# A nanobody against a Bacteroidota DUF2007 domain-containing protein

Target sequence: MENDWKRIKIFTNAIEAEIVKQMLEENGIPAVVLNKQDSSYLFGKIELYVNENAIEIAERLIEEAEGDR

Starting nanobody: QVQLQESGGGLVQAGGSLRLSCAASGRTIRRKDMGWFRQAPGKEREFVAAIRSSDGNTYDADSVKGRFAISRDNAKNTVYLQMNSLKPEDTAVYYCAASMSDLPLTDPDDVLYWGQGTQVTVSS

Folding the sequences together gives this model.
């Protein structure tokens, strides 16, 4: 039974956020993308959430994907 | 998890200078956006300065522009805030902050990790 979802990264590109979400899920980590961008504005936030018990693992995977890709 | 610990706060005369340090432990801050916020009694926590991980660009609140400078030393896993020409209205608890974000860390709601704070008191 999961307690809390925590935001671990903010994106400006929805495609990039979805790619990262898929990578986490391929590694067994459920993830949710919340797109707060408004089509009436040029900017907004796209937020990635994971369960709090997976934060450390998810951050490591994201950092590895960003570092040497 | 990242743990952030500020140091360097204290009592200083108006017109003086102070350098705050924020030592990070647990994980490297190399890929994290870092910033400083402050909170005076009875007020909301407000943005002071930020430094982007992607390009090293810095951002300053209008109230401190030209007086404060944020910097980063990734080898020491530390962020600094150089505060010059201090004024009594700079009196506050100063917080180090970190995020993983494509945006500059200027909104306290975007902060992923907070430090515990260090008191800065500027006397007239």
């Amino acid at each position: 039974m999961e307690n809390d979802w925590k935001r671990i990264k903010i994106f400006t590109n929805a495609i990039e956020a979805e790619i990262v979400k898929q990578m986490l899920e391929e590694n067994g980590i459920p993830a949710v993308v919340l797109n707060k961008q408004d089509s009436s504005y040029l900017f907004g936030k796209i937020e990635l959430y994971v369960n709090e018990n997976a934060i450390e693992i998810a951050e490591r995977l994201i950092e590895e994907a960003e570092g040497d890709r | 998890q990242v743990q952030l610990q500020e140091s360097g706060g204290g009592l200083v005369q108006a017109g003086g200078s102070l350098r705050l340090s924020c030592a990070a432990s647990g994980r490297t801050i190399r890929r994290k956006d870092m910033g400083w916020f402050r909170q005076a009694p009875g007020k909301e926590r407000e943005f002071v300065a930020a430094i982007r991980s992607s390009d090293g660009n810095t951002y300053d609140a209008d109230s401190v522009k030209g007086r404060f400078a944020i910097s980063r030393d990734n080898a020491k896993n530390t962020v600094y805030l150089q505060m010059n020409s201090l004024k009594p209205e700079d009196t506050a608890v100063y917080y180090c902050a970190a995020s993983m974000s494509d945006l500059p860390l200027t909104d306290p709601d975007d902060v992923l990790y907070w430090g515990q704070g260090t008191q800065v008191t500027v006397s007239s």

Residues are numbered sequentially along each chain, not by an antibody scheme. In the starting model, the nanobody's CDR3 runs along the target's R7–F11 strand and reaches the loop residues T12 and K45. CDR1 faces an acidic target helix bearing E59 and E63.

All structures and effects described here are computational predictions, evaluated at the interface rather than measured. Every swap is in the nanobody, and each variant is built on and compared with the reference, the best design so far.

## M100H

M100H, in CDR3, is computed to be favorable. Methionine lies against the target's K9, E59 and I62. Histidine keeps the K9 contact and the backbone hydrogen bond to target I10, and adds hydrogen bonds to target K9 and E66. A ring that can both donate and accept hydrogen bonds probably suits this charged patch. The variant becomes the reference.

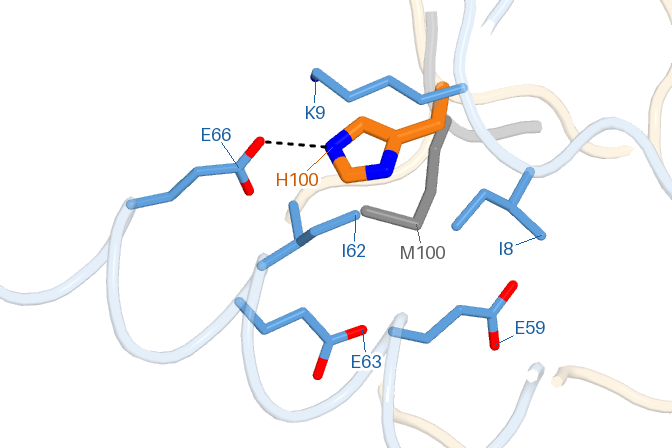
M100H near target K9, E59, I62 and E66, with the old side chain gray, the new one orange and target residues blue. The close-ups each come from a single predicted structure, whose polar contacts are dashed; the text goes by what most predictions agree on, which may be fewer bonds.

## D110Y

D110Y is predicted to be severely damaging. This CDR3 aspartate rests against target I10 and forms a salt bridge with target K45. With tyrosine, the nanobody cannot be placed reliably, plausibly because a bulky neutral ring replaces a compact charge partner.

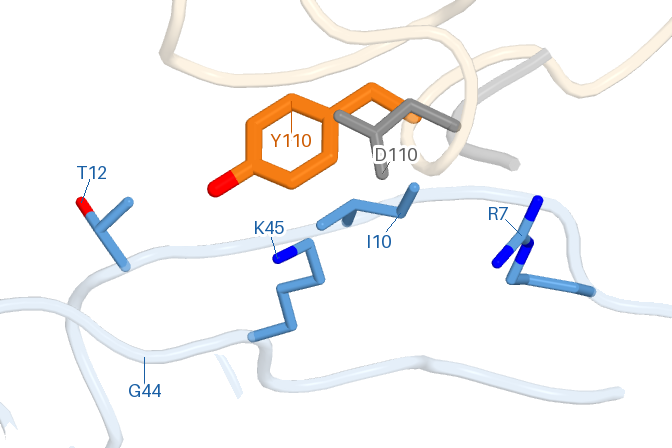
D110Y beside target I10 and K45.

## L112Y + Y113A

L112Y + Y113A is computed to be strongly unfavorable. In the reference CDR3, L112 sits against the target's R7 and I8, while Y113 donates a hydrogen bond to target E59. The swaps enlarge one side chain and remove the other's hydroxyl. No dependable complex emerges, and either swap could be responsible.

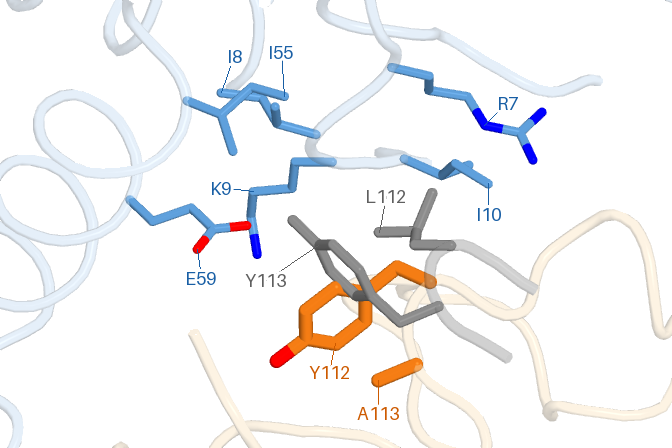
L112Y + Y113A near target R7, I8 and E59.

## D109N + L112R

D109N + L112R is predicted to be damaging, and its binding arrangement is uncertain. D109, in CDR3, meets target R7 through a backbone hydrogen bond, which asparagine could in principle retain. Together, however, the swaps remove a negative charge and add a positive one near that arginine, which may be unwelcome.

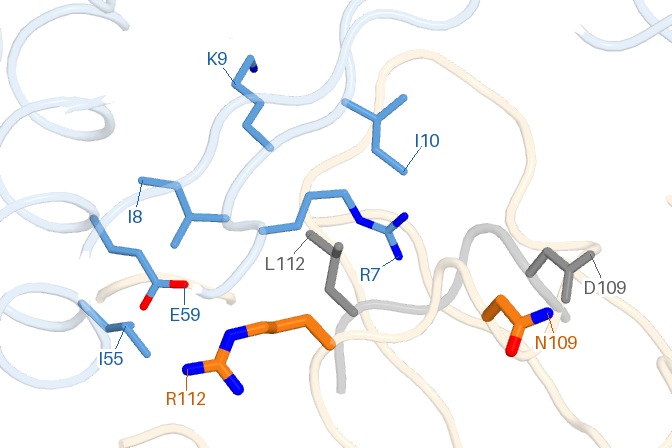
D109N + L112R near target R7 and I8.

## D110E

Alone, D110E is computed to be unfavorable. Glutamate preserves both the contact with target I10 and the salt bridge to target K45. Elsewhere, the nanobody's D102 gains contacts along the target strand, while its Q1 loses those with the helix. The local contacts do not explain the decline, though the extra methylene may shift the fit.

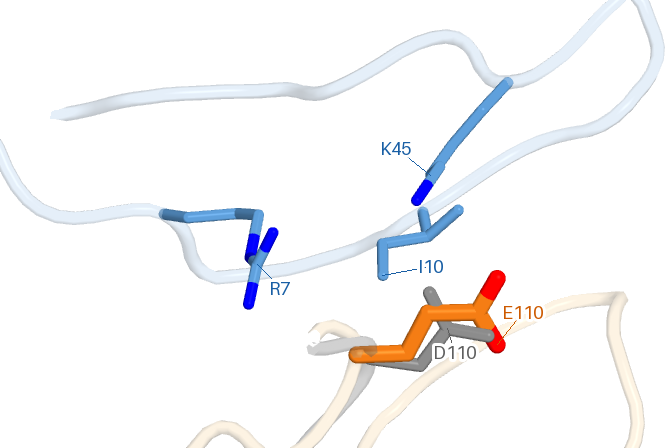
D110E with target R7, I10 and K45.

## R31W

R31W, in CDR1, is predicted to be tolerated, with essentially no change. Arginine leans on target E66, whereas tryptophan lies against target E63 and G67. The position apparently accepts a large ring and does not require a positive charge. With nothing gained overall, the reference keeps R31.

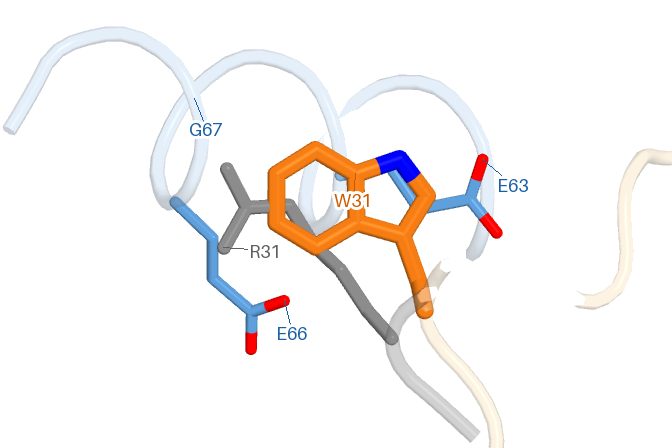
R31W beside target E63, E66 and G67.

## L112W

The single swap L112W is predicted to be highly damaging. Leucine's fit against target R7 and I8 gives way to a complex that cannot be modelled with confidence. Tyrosine and arginine also appear here in poorer variants, suggesting that this spot suits a moderately sized aliphatic side chain.

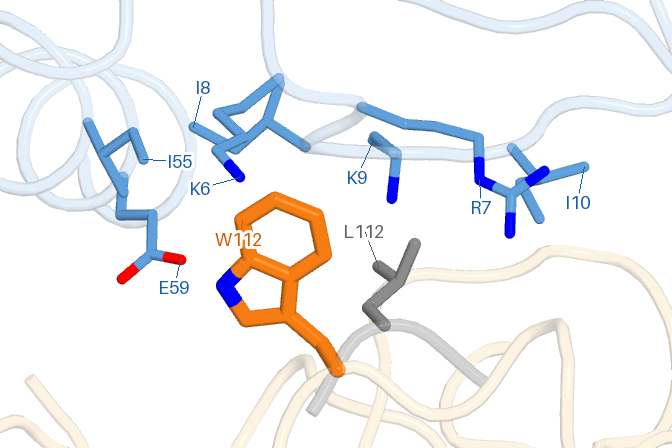
L112W near target R7, I8 and I10.

## R31I + S101G

R31I + S101G is computed to be very unfavorable. The reference has R31 against target E66 and the CDR3 residue S101 against target I10, but the variant has no trustworthy placement. Isoleucine offers no side-chain hydrogen bonds and glycine may loosen the loop; their effects cannot be separated.

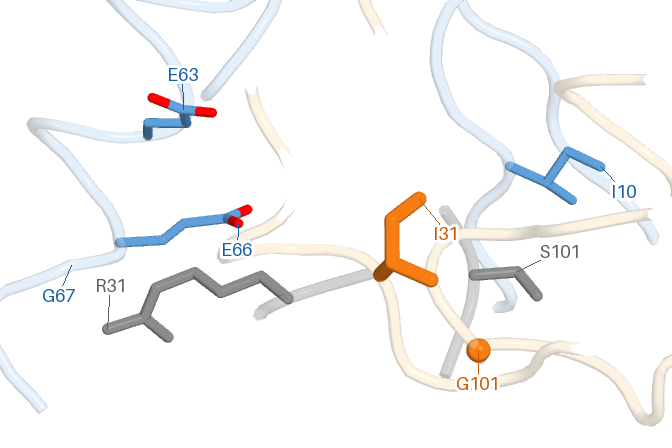
R31I + S101G near target I10, E63 and E66.

## S101M + D110H

S101M + D110H is predicted to be severely damaging. Both original side chains touch target I10, and D110 also pairs with target K45. The swaps add bulk and remove that negative charge. Crowding and a lost salt bridge are both plausible, but the model is too uncertain to show either.

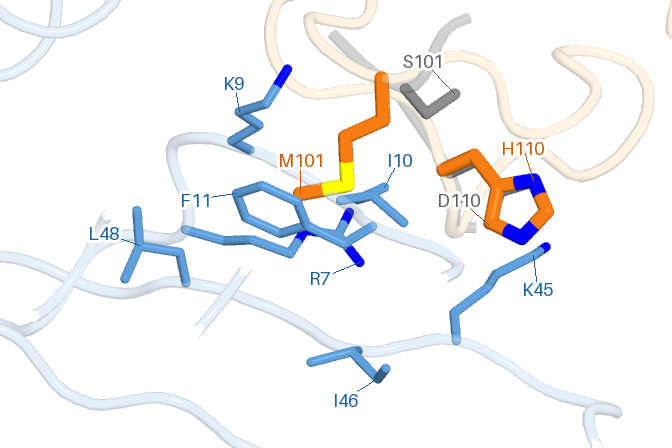
S101M + D110H, laid onto the earlier design's pose, near target I10, F11 and K45.

## S101N

By itself, S101N is computed to be unfavorable. Asparagine stays against target I10 and adds a hydrogen bond to its backbone. However, the neighboring nanobody residue H100 loses its bond to target K9, and nanobody Q1 loses its helix contacts. A new hydrogen bond may not repay the rearrangement around it.

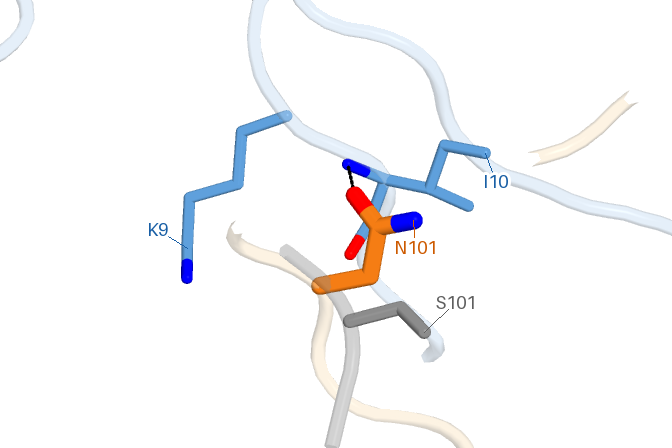
S101N beside target K9 and I10.

## R31H + S99T

R31H + S99T is predicted to be advantageous. Where arginine only rests against target E66, histidine hydrogen-bonds to it and to the backbone of target G67, while touching target E63. CDR3 position 99 just grazes target I10 as either serine or threonine. The contacts point to histidine, although neither swap is tested alone. Both enter the reference.

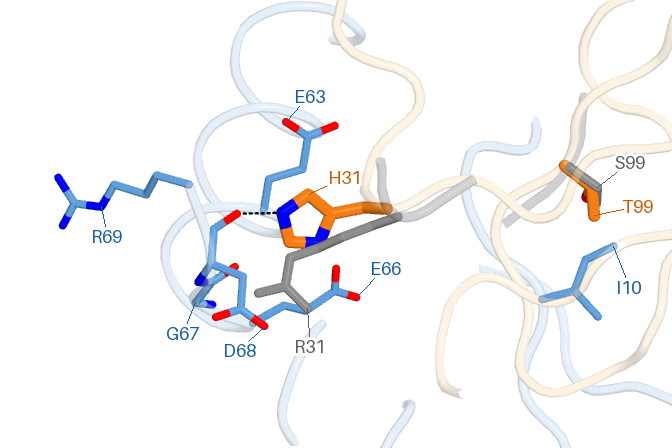
R31H + S99T with target I10, E63, E66 and G67.

## D107T

D107T, in CDR3, is predicted to be tolerated, leaving the design about level. The salt bridge to target K45 disappears, and threonine finds no lasting partner. The nanobody's H31 and H100 lose hydrogen bonds, while its D102 settles against target F11 and T12. This salt bridge seems dispensable, but the reference retains D107.

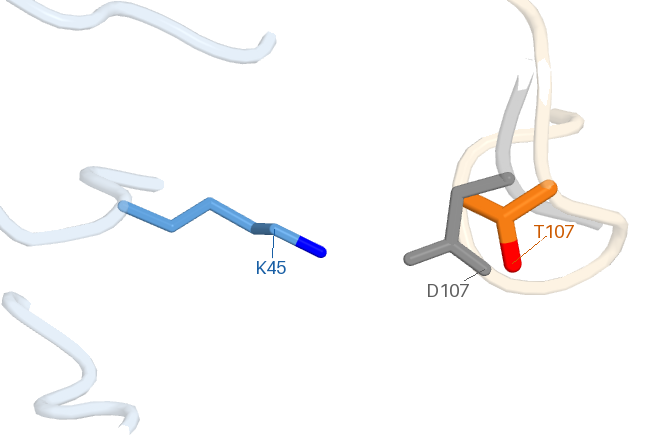
D107T near target K45.

## S101L

S101L is computed to be strongly unfavorable. Although serine's neighbor is the hydrophobic target residue I10, leucine yields no credible complex. Together with the asparagine result, this suggests limited room for a larger side chain, polar or not.

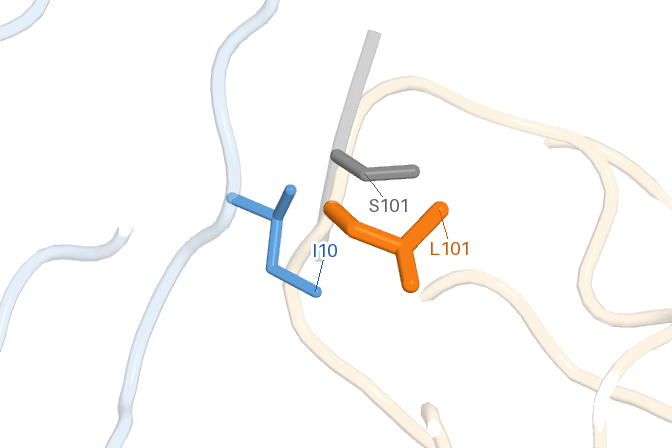
S101L beside target I10.

## K32N + D102E

K32N + D102E is predicted to be highly damaging. In CDR1, asparagine gives up lysine's salt bridge to target E63 and makes no consistent contact, and nanobody H31 loses its bond to target E66. In CDR3, glutamate keeps aspartate's bond to the target T12 backbone and adds contacts with target I10, F11 and T12. A weakened hold on the helix may outweigh these gains, but neither swap is isolated.

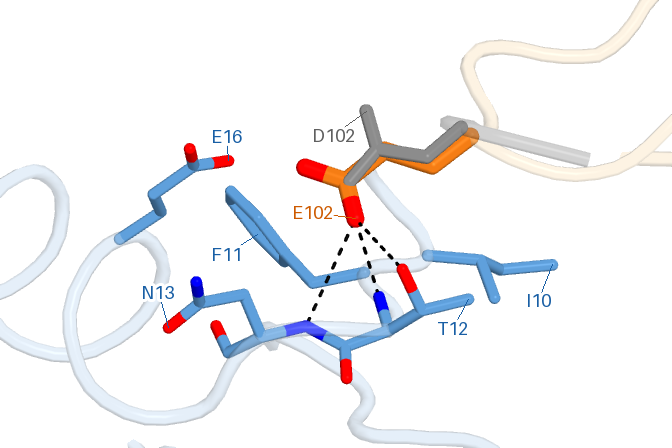
D102E with target I10, F11, T12 and E16.

## K32Y + S54T

K32Y + S54T is computed to be favorable. Tyrosine trades the salt bridge with target E63 for a hydrogen bond to target E59. In CDR2, threonine reaches target R69, whereas serine has no persistent contact; nanobody H31 now touches R69 too. Position 32 thus appears able to do without a charge when the helix is engaged another way. The swaps share the credit and are both carried forward.

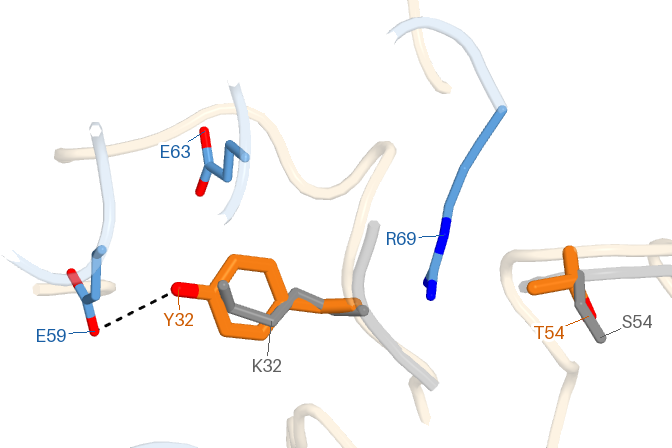
K32Y + S54T with target E59, E63 and R69.

## T54S + H100M

T54S + H100M, which restores two starting residues, is predicted to be severely damaging. Serine loses threonine's contact with target R69. Methionine keeps the backbone bond to target I10 and touches target K9 and I62, but cannot replace histidine's hydrogen bond to target E66. This agrees with the earlier benefit of H100, without revealing how much T54 contributes.

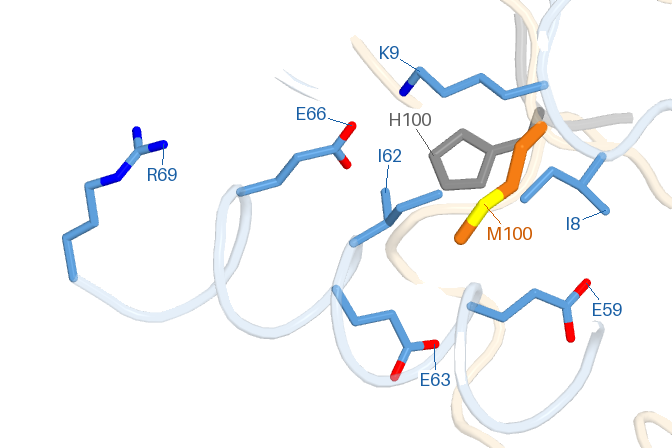
H100M near target K9, I62 and E66.

## S101T + D102H

S101T + D102H is computed to be unfavorable. Threonine, like serine, touches target I10. Histidine, however, abandons aspartate's backbone pairing with target I10 and its contacts with target F11 and T12, only brushing target K9 and E66. The nanobody also lets go of target R69, although its R30 reaches target D68. Poorer strand pairing is a likely cause, but threonine's added bulk may contribute.

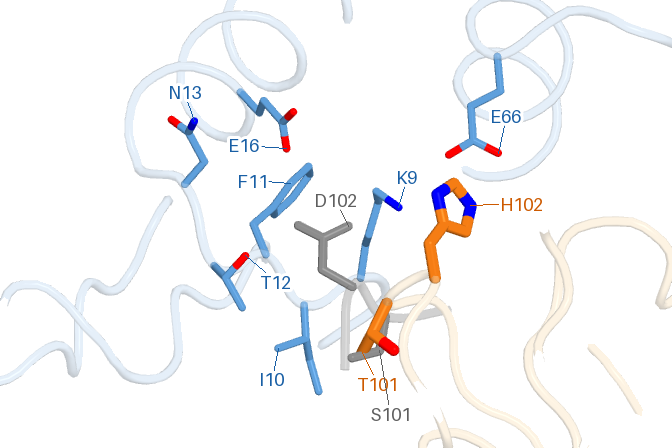
S101T + D102H near target K9, I10, F11 and T12.

## The final design

The best design carries R31H + K32Y + S54T + S99T + M100H. It is computed to be much more favorable than the start, and its interface is predicted with confidence.

Final nanobody: QVQLQESGGGLVQAGGSLRLSCAASGRTIRHYDMGWFRQAPGKEREFVAAIRSTDGNTYDADSVKGRFAISRDNAKNTVYLQMNSLKPEDTAVYYCAATHSDLPLTDPDDVLYWGQGTQVTVSS

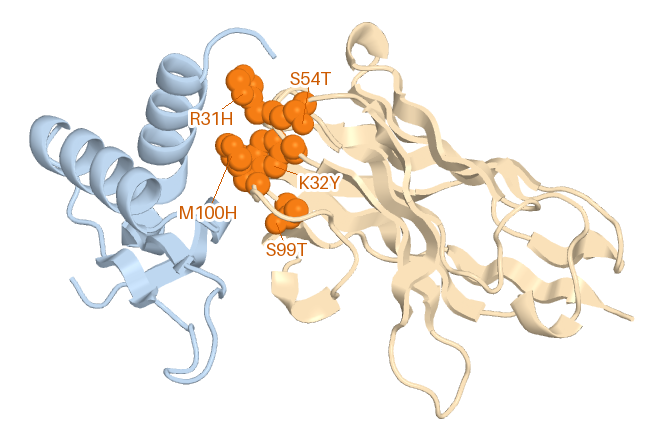
The final complex, with the target pale blue, the nanobody pale orange and side chains that differ from the start as orange spheres.

## What this target wants

The predictions favor a CDR3 that follows the target strand closely, with nanobody H100 and D102 making backbone bonds to target I10. They prefer a small serine at 101, aspartate at 110 to pair with target K45, and leucine at 112 against target R7 and I8. The nanobody's D107 salt bridge appears optional.

Along the target's acidic helix and the loop beyond it, the favored design uses rings that form hydrogen bonds: nanobody H100 and H31 to target E66, and nanobody Y32 and Y113 to target E59. Its T54 extends the interface to target R69. Of these residues, only H100 has a benefit predicted from a single swap.

The models argue against larger side chains at nanobody positions 101, 110 and 112, even when the charge is preserved or a hydrogen bond is added, and against returning to methionine at 100.